The binder covered a long, mostly helical face of the flagellar basal body rod protein FlgB from Planctomycetota, where a strip of leucine, methionine and aromatic side chains ran between charged and polar ones. It began as a 64-residue minibinder with two helices lying against that strip.

Target sequence: MIGLAFGQEIDVLERTIQFAGRRHELIAHNIANLTTPNYQPRDVDPGEFRATLAEAVEKRRASHPGQWRQTSPKDTTHVKFGPESLVLNPAPAERNVMFHDRNDRDLERTMQSLTENAMMYRQAMELLRSRFATLQTAIRLRV

Starting binder sequence: MSEEFLEKLLEEFEAFAKTFKKLISIYRKRYGSNSENLKILYKIAEWFEELYKQFEKEREKEEE

Modelled complex:
């Protein structure tokens, strides 16, 4: 039924919002501490998240009657997919800079991550709103 | 969409926005008023305010 396709799309968007929300807190913490001595920024690669999510979507489409939980994305070292939430286990950011005597590059990279993450969140929210509006219209016309 | 789902979504959005507002305050305090990065932060805040208004319009249509 078409509802299963919508359910999968809604789940993907919800997971994206969860990821971006959790990562936003990491990025904010990094920005607040870039000038803190010996602070080591931590983050999670959004490419890893996207790859895991895409794999789950592909398996759900290709196969077999959903298990309960249905093709939940596979946990990685850095992303744990709980039933109603998402937990991040971030890694240290690269660069073996032991001291923060040159933080300009780190700040600009962190600002870029912030912007990309905010765009990811907004886009997922806009798509989710649009999908629910479309579904409501279809229900109204049929009933 | 169910009103319950929309309400939960707006609550999550509000929490995200509060965290982001704190981030703007922290940035200004720690790094000064460097206008380039602050302009980026304010632009992002504008994006989220626009999105919130769109969700509120949808909510009002449902409750009419």

Binding was never measured, and all structures and outcomes here were computed predictions.

Round 1 tried Glu12→Asp, which was predicted to make an equivalent binder relative to the starting design. In the binder's first helix, Glu12 only grazed target Ile17 and Tyr121, and the shorter aspartate was similarly peripheral, near Arg22 and Tyr121. The starting design remained the running best.

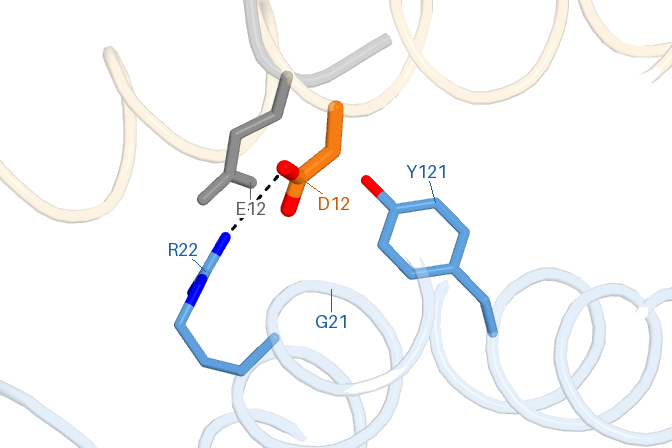
Glu12→Asp near target Gly21, Arg22 and Tyr121, with the old binder laid onto the new pose, the old side chain gray, the new one orange and target residues blue. Here and below, any dashes link polar atoms that lie close in one sampled model; only those that persist from model to model count as bonds in the text.

In round 2, the Phe13→Ser change increased the binder's predicted affinity. The first-helix phenylalanine had rested against target Tyr121 and Met125, which serine hardly reached. Elsewhere, binder Thr19 gained a hydrogen bond to target His24, while binder Leu51 left target Arg122. Removing a bulky ring may have let the helix settle more comfortably. Ser13 was carried forward.

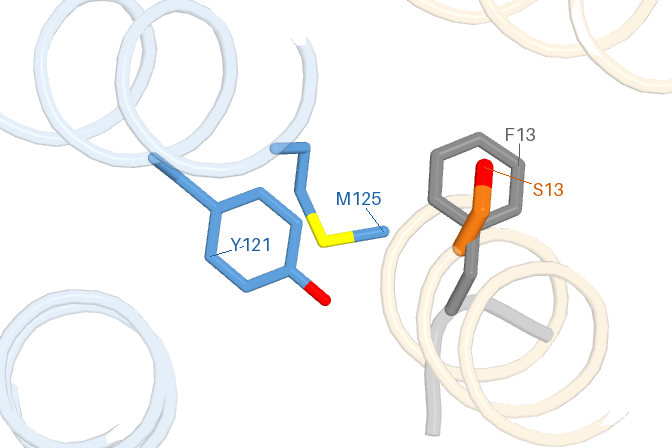
Phe13→Ser beside target Tyr121 and Met125.

The round 3 variant, Asn37→Met with Glu50→Gln, was expected to bind less avidly than the running best. In the second helix, either residue at position 37 lay against target Met111, but neutral Gln50 gave up a salt bridge to target Arg122. The binder also shifted, and its Phe5 came away from target Phe132. The lost charge pair was a plausible cause, though neither change was tested alone, and both were dropped.

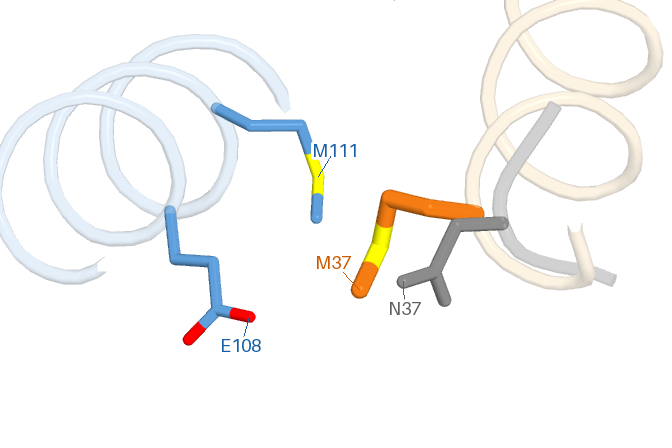
Asn37→Met near target Glu108 and Met111, with the old binder laid onto the new pose.

Judged against the running best, Asn37→Asp with Glu58→Gln in round 4 conferred diminished predicted binding. Binder Asp37 still met target Met111, whereas Gln58, farther along the second helix, lost the glutamate's salt bridge to target Arg129. Binder Tyr31 also lost its hydrogen bond to the backbone of target Ile31. Either loss might have mattered, and the pair was not kept.

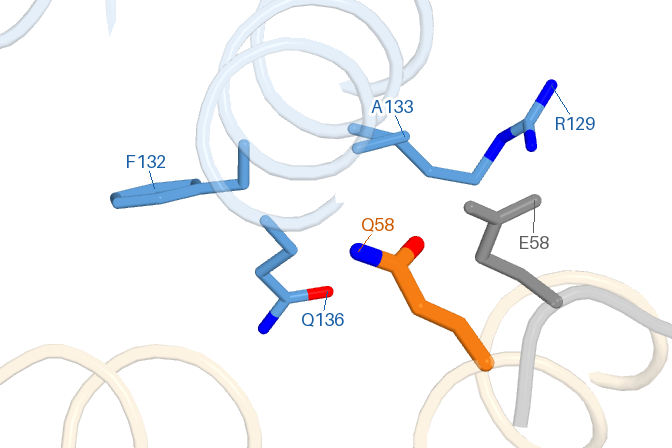
Glu58→Gln near target Arg129, Phe132, Ala133 and Gln136.

Relative to the running best, Phe5→Ile in round 5 made an equivalent binder in the prediction. Early in the first helix, Phe5 had touched target Leu128 and Phe132, and the smaller isoleucine held only Phe132. Binder Arg30 gained contact with target Ala32, while binder Thr19 lost its hydrogen bond to target His24. These differences may have balanced out, and Phe5 stayed.

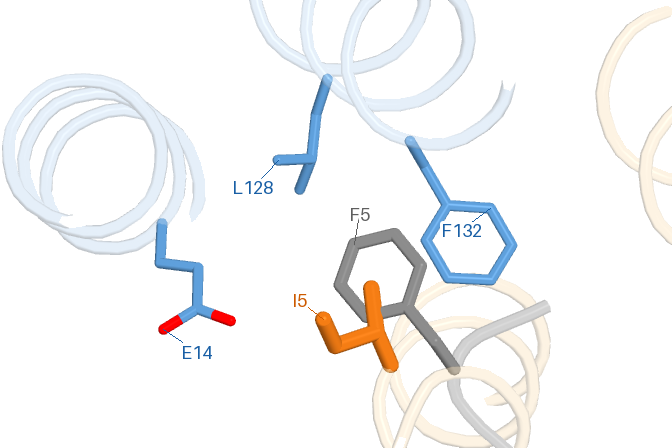
Phe5→Ile near target Glu14, Leu128 and Phe132.

In round 6, the changes Leu9→Phe, Tyr31→Phe and Leu41→Phe greatly decreased modelled affinity. Binder Leu9 had sat against target Met125 and Leu128, and binder Leu41 against target Met111. Binder Tyr31 had touched target Thr35 and Leu107 and bonded to the backbone of Ile31. The variant could not be placed reliably, so crowding by the new rings and loss of the tyrosine hydroxyl were only possible explanations. It was discarded.

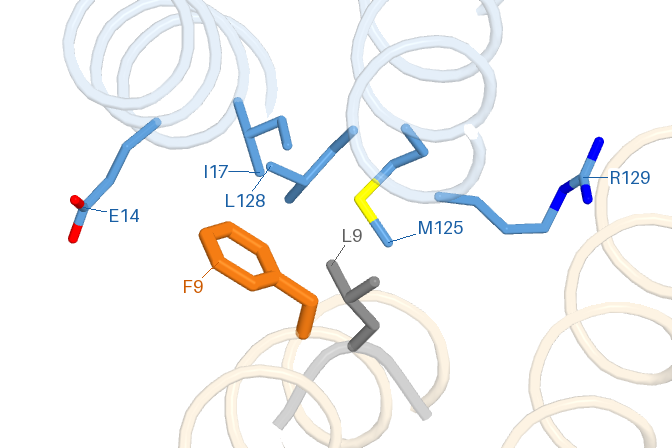
Leu9→Phe near target Ile17, Met125 and Leu128.

The round 7 variant, Tyr27→Trp with Trp47→Tyr, was predicted to bind far more avidly than the running best. In the first helix, Trp27 kept the tyrosine's contact with target Leu107 and extended its broader ring to Glu108 and Met111. In the second, Tyr47 gave up target Met119, stayed against Arg122 and added a hydrogen bond to Glu126, a natural partner for a hydroxyl. The binder shifted, bringing its Glu12 onto target Tyr121 and its Phe16 onto target Ala118. The two changes could not be credited separately, and both were carried forward.

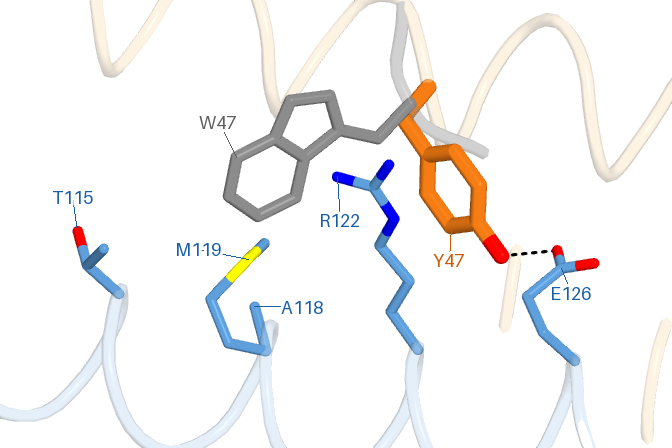
Trp47→Tyr near target Met119, Arg122 and Glu126.

Round 8 combined Lys22→Met, Trp27→Met and Asn37→Leu, which conferred much weaker computed binding than that of the running best. Binder Lys22 had lain against target Ile31, while binder Trp27 and Asn37 both met target Met111. No dependable arrangement emerged for the variant, so its contacts were unknown. Flexible methionine may have been a poor substitute for the flat tryptophan ring, and none of the changes was kept.

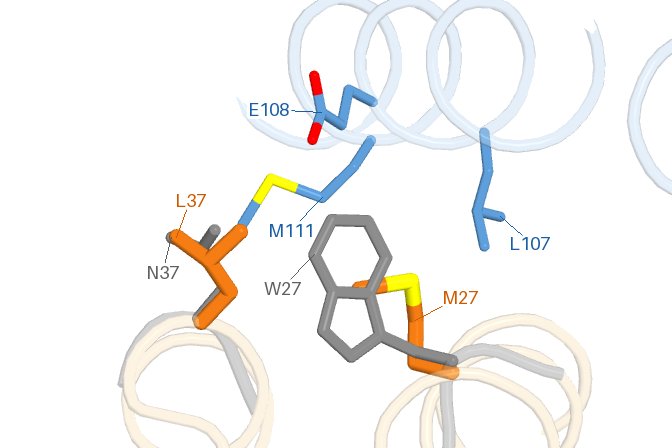
Trp27→Met and Asn37→Leu near target Leu107, Glu108 and Met111, with the variant laid onto the earlier design's pose.

Relative to the running best, Leu9→Met, Leu23→Phe and Gln54→Asp in round 9 were predicted to make a better binder. Binder Met9 kept target Met125 and also reached Ile17. In the first helix, Phe23 retained the leucine's contacts with target Met111 and Leu114 and added Ile31, Leu107 and Thr110, apparently filling a largely nonpolar patch. In the second, Asp54 replaced a hydrogen bond to target Arg129 with a salt bridge. Any of these could have helped, and all three were carried forward.

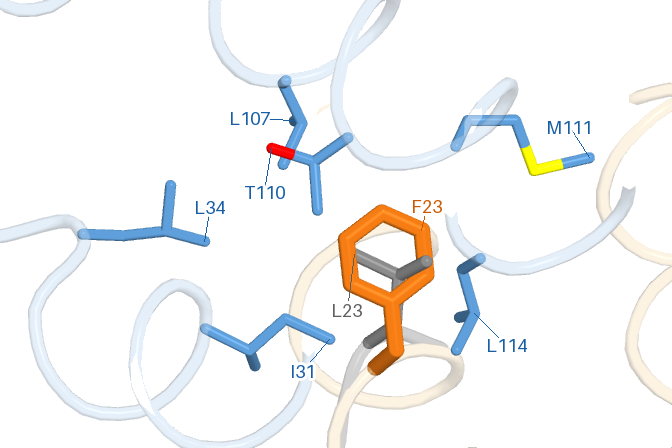
Leu23→Phe among target Ile31, Leu107, Thr110, Met111 and Leu114.

In round 10, the Phe16→Leu and Ile26→Lys changes sharply decreased predicted affinity. In the first helix, Phe16 had contacted target His24, Ala118 and Tyr121, and Ile26 had covered target Leu34. The variant had no trustworthy placement. Losing the ring or putting a charge beside a leucine could each have been costly, and both changes were dropped.

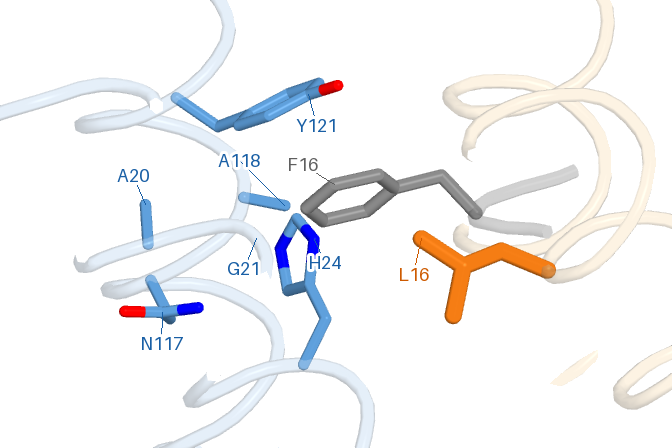
Phe16→Leu near target His24, Ala118 and Tyr121.

The Ser25→Gly variant of round 11 was expected to bind about as well as the running best. Neither residue at this first-helix position made lasting contact with the target, so there was probably little to lose. Ser25 stayed.

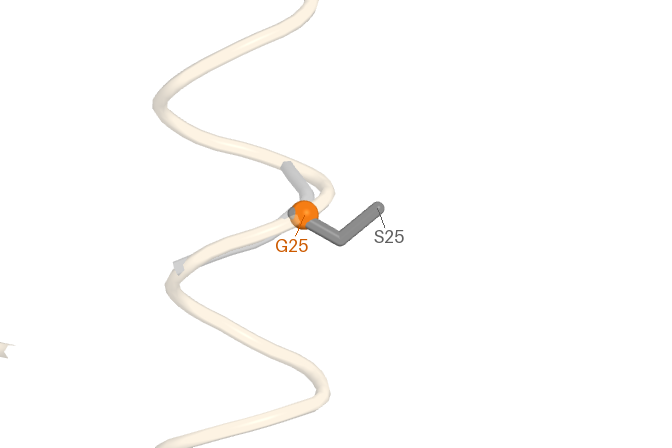
Ser25→Gly, with no target residue close enough to be drawn.

Judged against the running best, Glu12→Asn with Leu51→Ala in round 12 conferred essentially no change in predicted binding. Binder Asn12 lost a salt bridge to target Arg22 but still touched and hydrogen-bonded to Tyr121. In the second helix, Leu51 had leaned on target Met125 and Arg129, whereas alanine merely brushed Met125. Binder Tyr47 and Phe55 picked up contacts with Met125 and Arg129 respectively, perhaps compensating. Neither change was adopted.

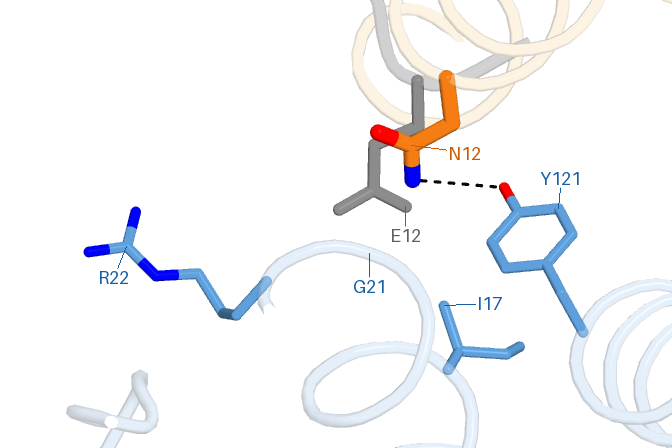
Glu12→Asn near target Ile17, Gly21, Arg22 and Tyr121.

Round 13 brought Met9→Ile, Trp27→Lys and Arg30→Glu, predicted to make a far poorer binder than the running best. Binder Met9 had touched target Ile17 and Met125, and binder Trp27 had covered target Leu107, Glu108 and Met111. Binder Arg30 had formed a salt bridge with target Asp104, which a glutamate would tend to repel. That reversal and the missing ring were plausible causes, but the variant's position was too uncertain to tell. It was set aside.

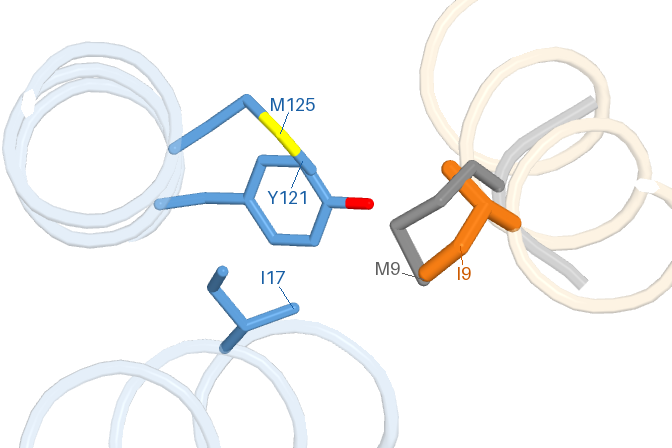
Met9→Ile near target Ile17, Tyr121 and Met125, with the variant laid onto the earlier design's pose.

In round 14, the Phe16→Ile and Lys22→Ile changes did not appreciably alter modelled affinity. Binder Ile16 held target His24 and Tyr121 but lost Ala118, and binder Ile22 only skimmed target Ile31, where the lysine had rested. A ring at position 16 thus seemed dispensable, hinting that round 10 had suffered from Lys26 or from leucine's particular shape. The running best stood.

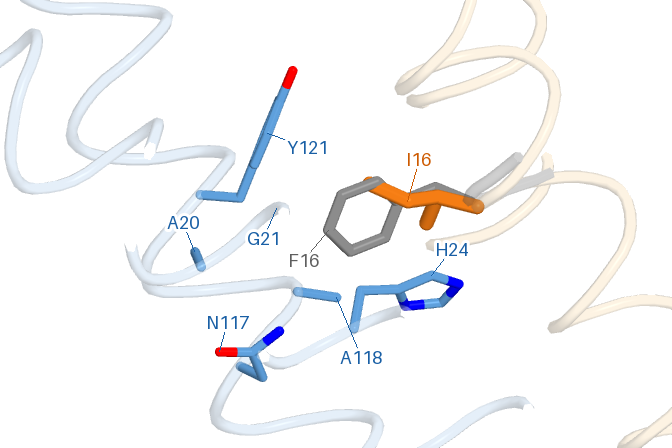
Phe16→Ile near target His24, Ala118 and Tyr121.

The round 15 variant, with Phe16→Tyr, Trp27→Gln and Tyr47→Trp, was predicted to bind far less avidly than the running best. Binder Tyr16 kept the ring's contacts and added hydrogen bonds to target Asn117 and the backbone of Ala20. However, binder Gln27 scarcely reached target Leu107 and lost Glu108 and Met111, while binder Trp47 regained target Met119 but lost the bond to Glu126. The new hydrogen bonds apparently did not offset the losses, and the variant was dropped.

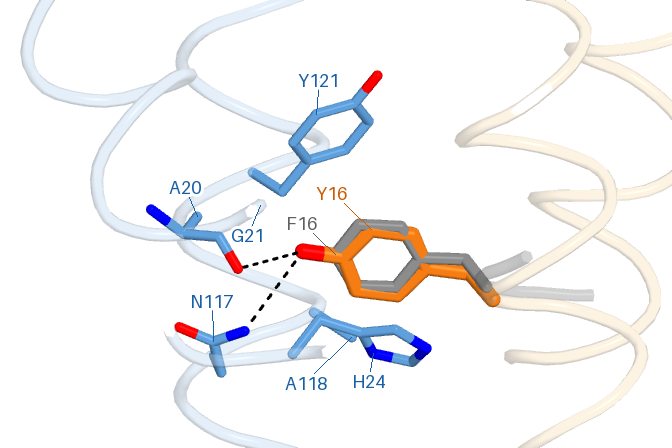
Phe16→Tyr near target Ala20, His24, Asn117 and Tyr121.

Judged against the running best, Thr19→Ser with Asp54→Glu in round 16 conferred no real change in computed binding. Binder Ser19 lost the threonine's packing against target His24 and Ala28 but kept the hydrogen bond to His24. Binder Glu54 preserved the salt bridge to target Arg129. Retaining both polar links probably explained the tie, and neither change was kept.

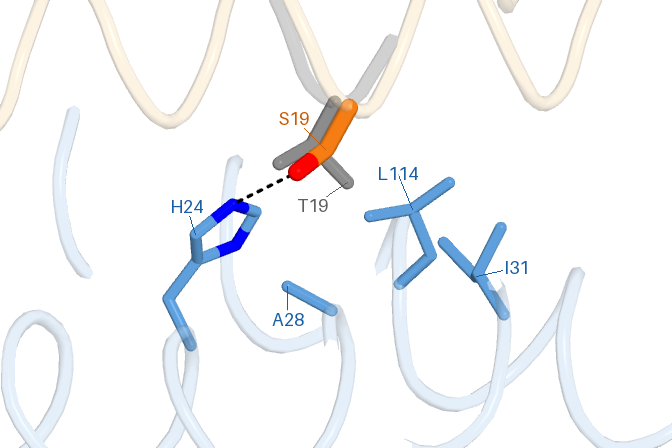
Thr19→Ser near target His24, Ala28, Ile31 and Leu114.

The best design overall came from round 9 and carried Leu9→Met, Phe13→Ser, Leu23→Phe, Tyr27→Trp, Trp47→Tyr and Gln54→Asp. It was predicted to bind far better than the start, with a confidently modelled interface.

Final binder sequence: MSEEFLEKMLEESEAFAKTFKKFISIWRKRYGSNSENLKILYKIAEYFEELYKDFEKEREKEEE

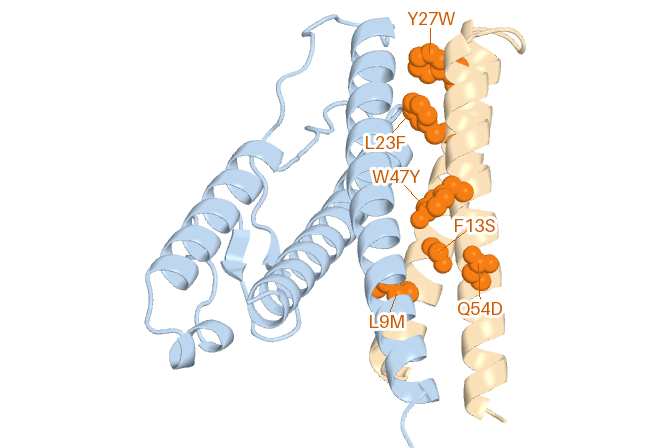
The whole final complex, with the target pale blue, the binder pale orange and side chains that differ from the start as orange spheres.

The predictions favored a binder with large aromatics, Phe23 and Trp27, over the target patch around Leu107 and Met111. Nonpolar side chains at binder positions 5, 9 and 16 covered target Phe132, Met125 and Tyr121, while position 13 did better with a small serine than with phenylalanine. The favored polar partners were a hydroxyl at binder position 19 for target His24, Tyr47 for target Glu126, Arg30 for target Asp104, and an acid of either length at position 54 for target Arg129.

The changes to avoid were seen only in combinations, so their individual costs remained uncertain. The predictions disfavored variants that replaced binder Trp27 with a nonaromatic residue, substituted Asn37, neutralized Glu50 or Glu58, put lysine at position 26 or glutamate at position 30, or introduced phenylalanines at positions 9, 31 and 41 together.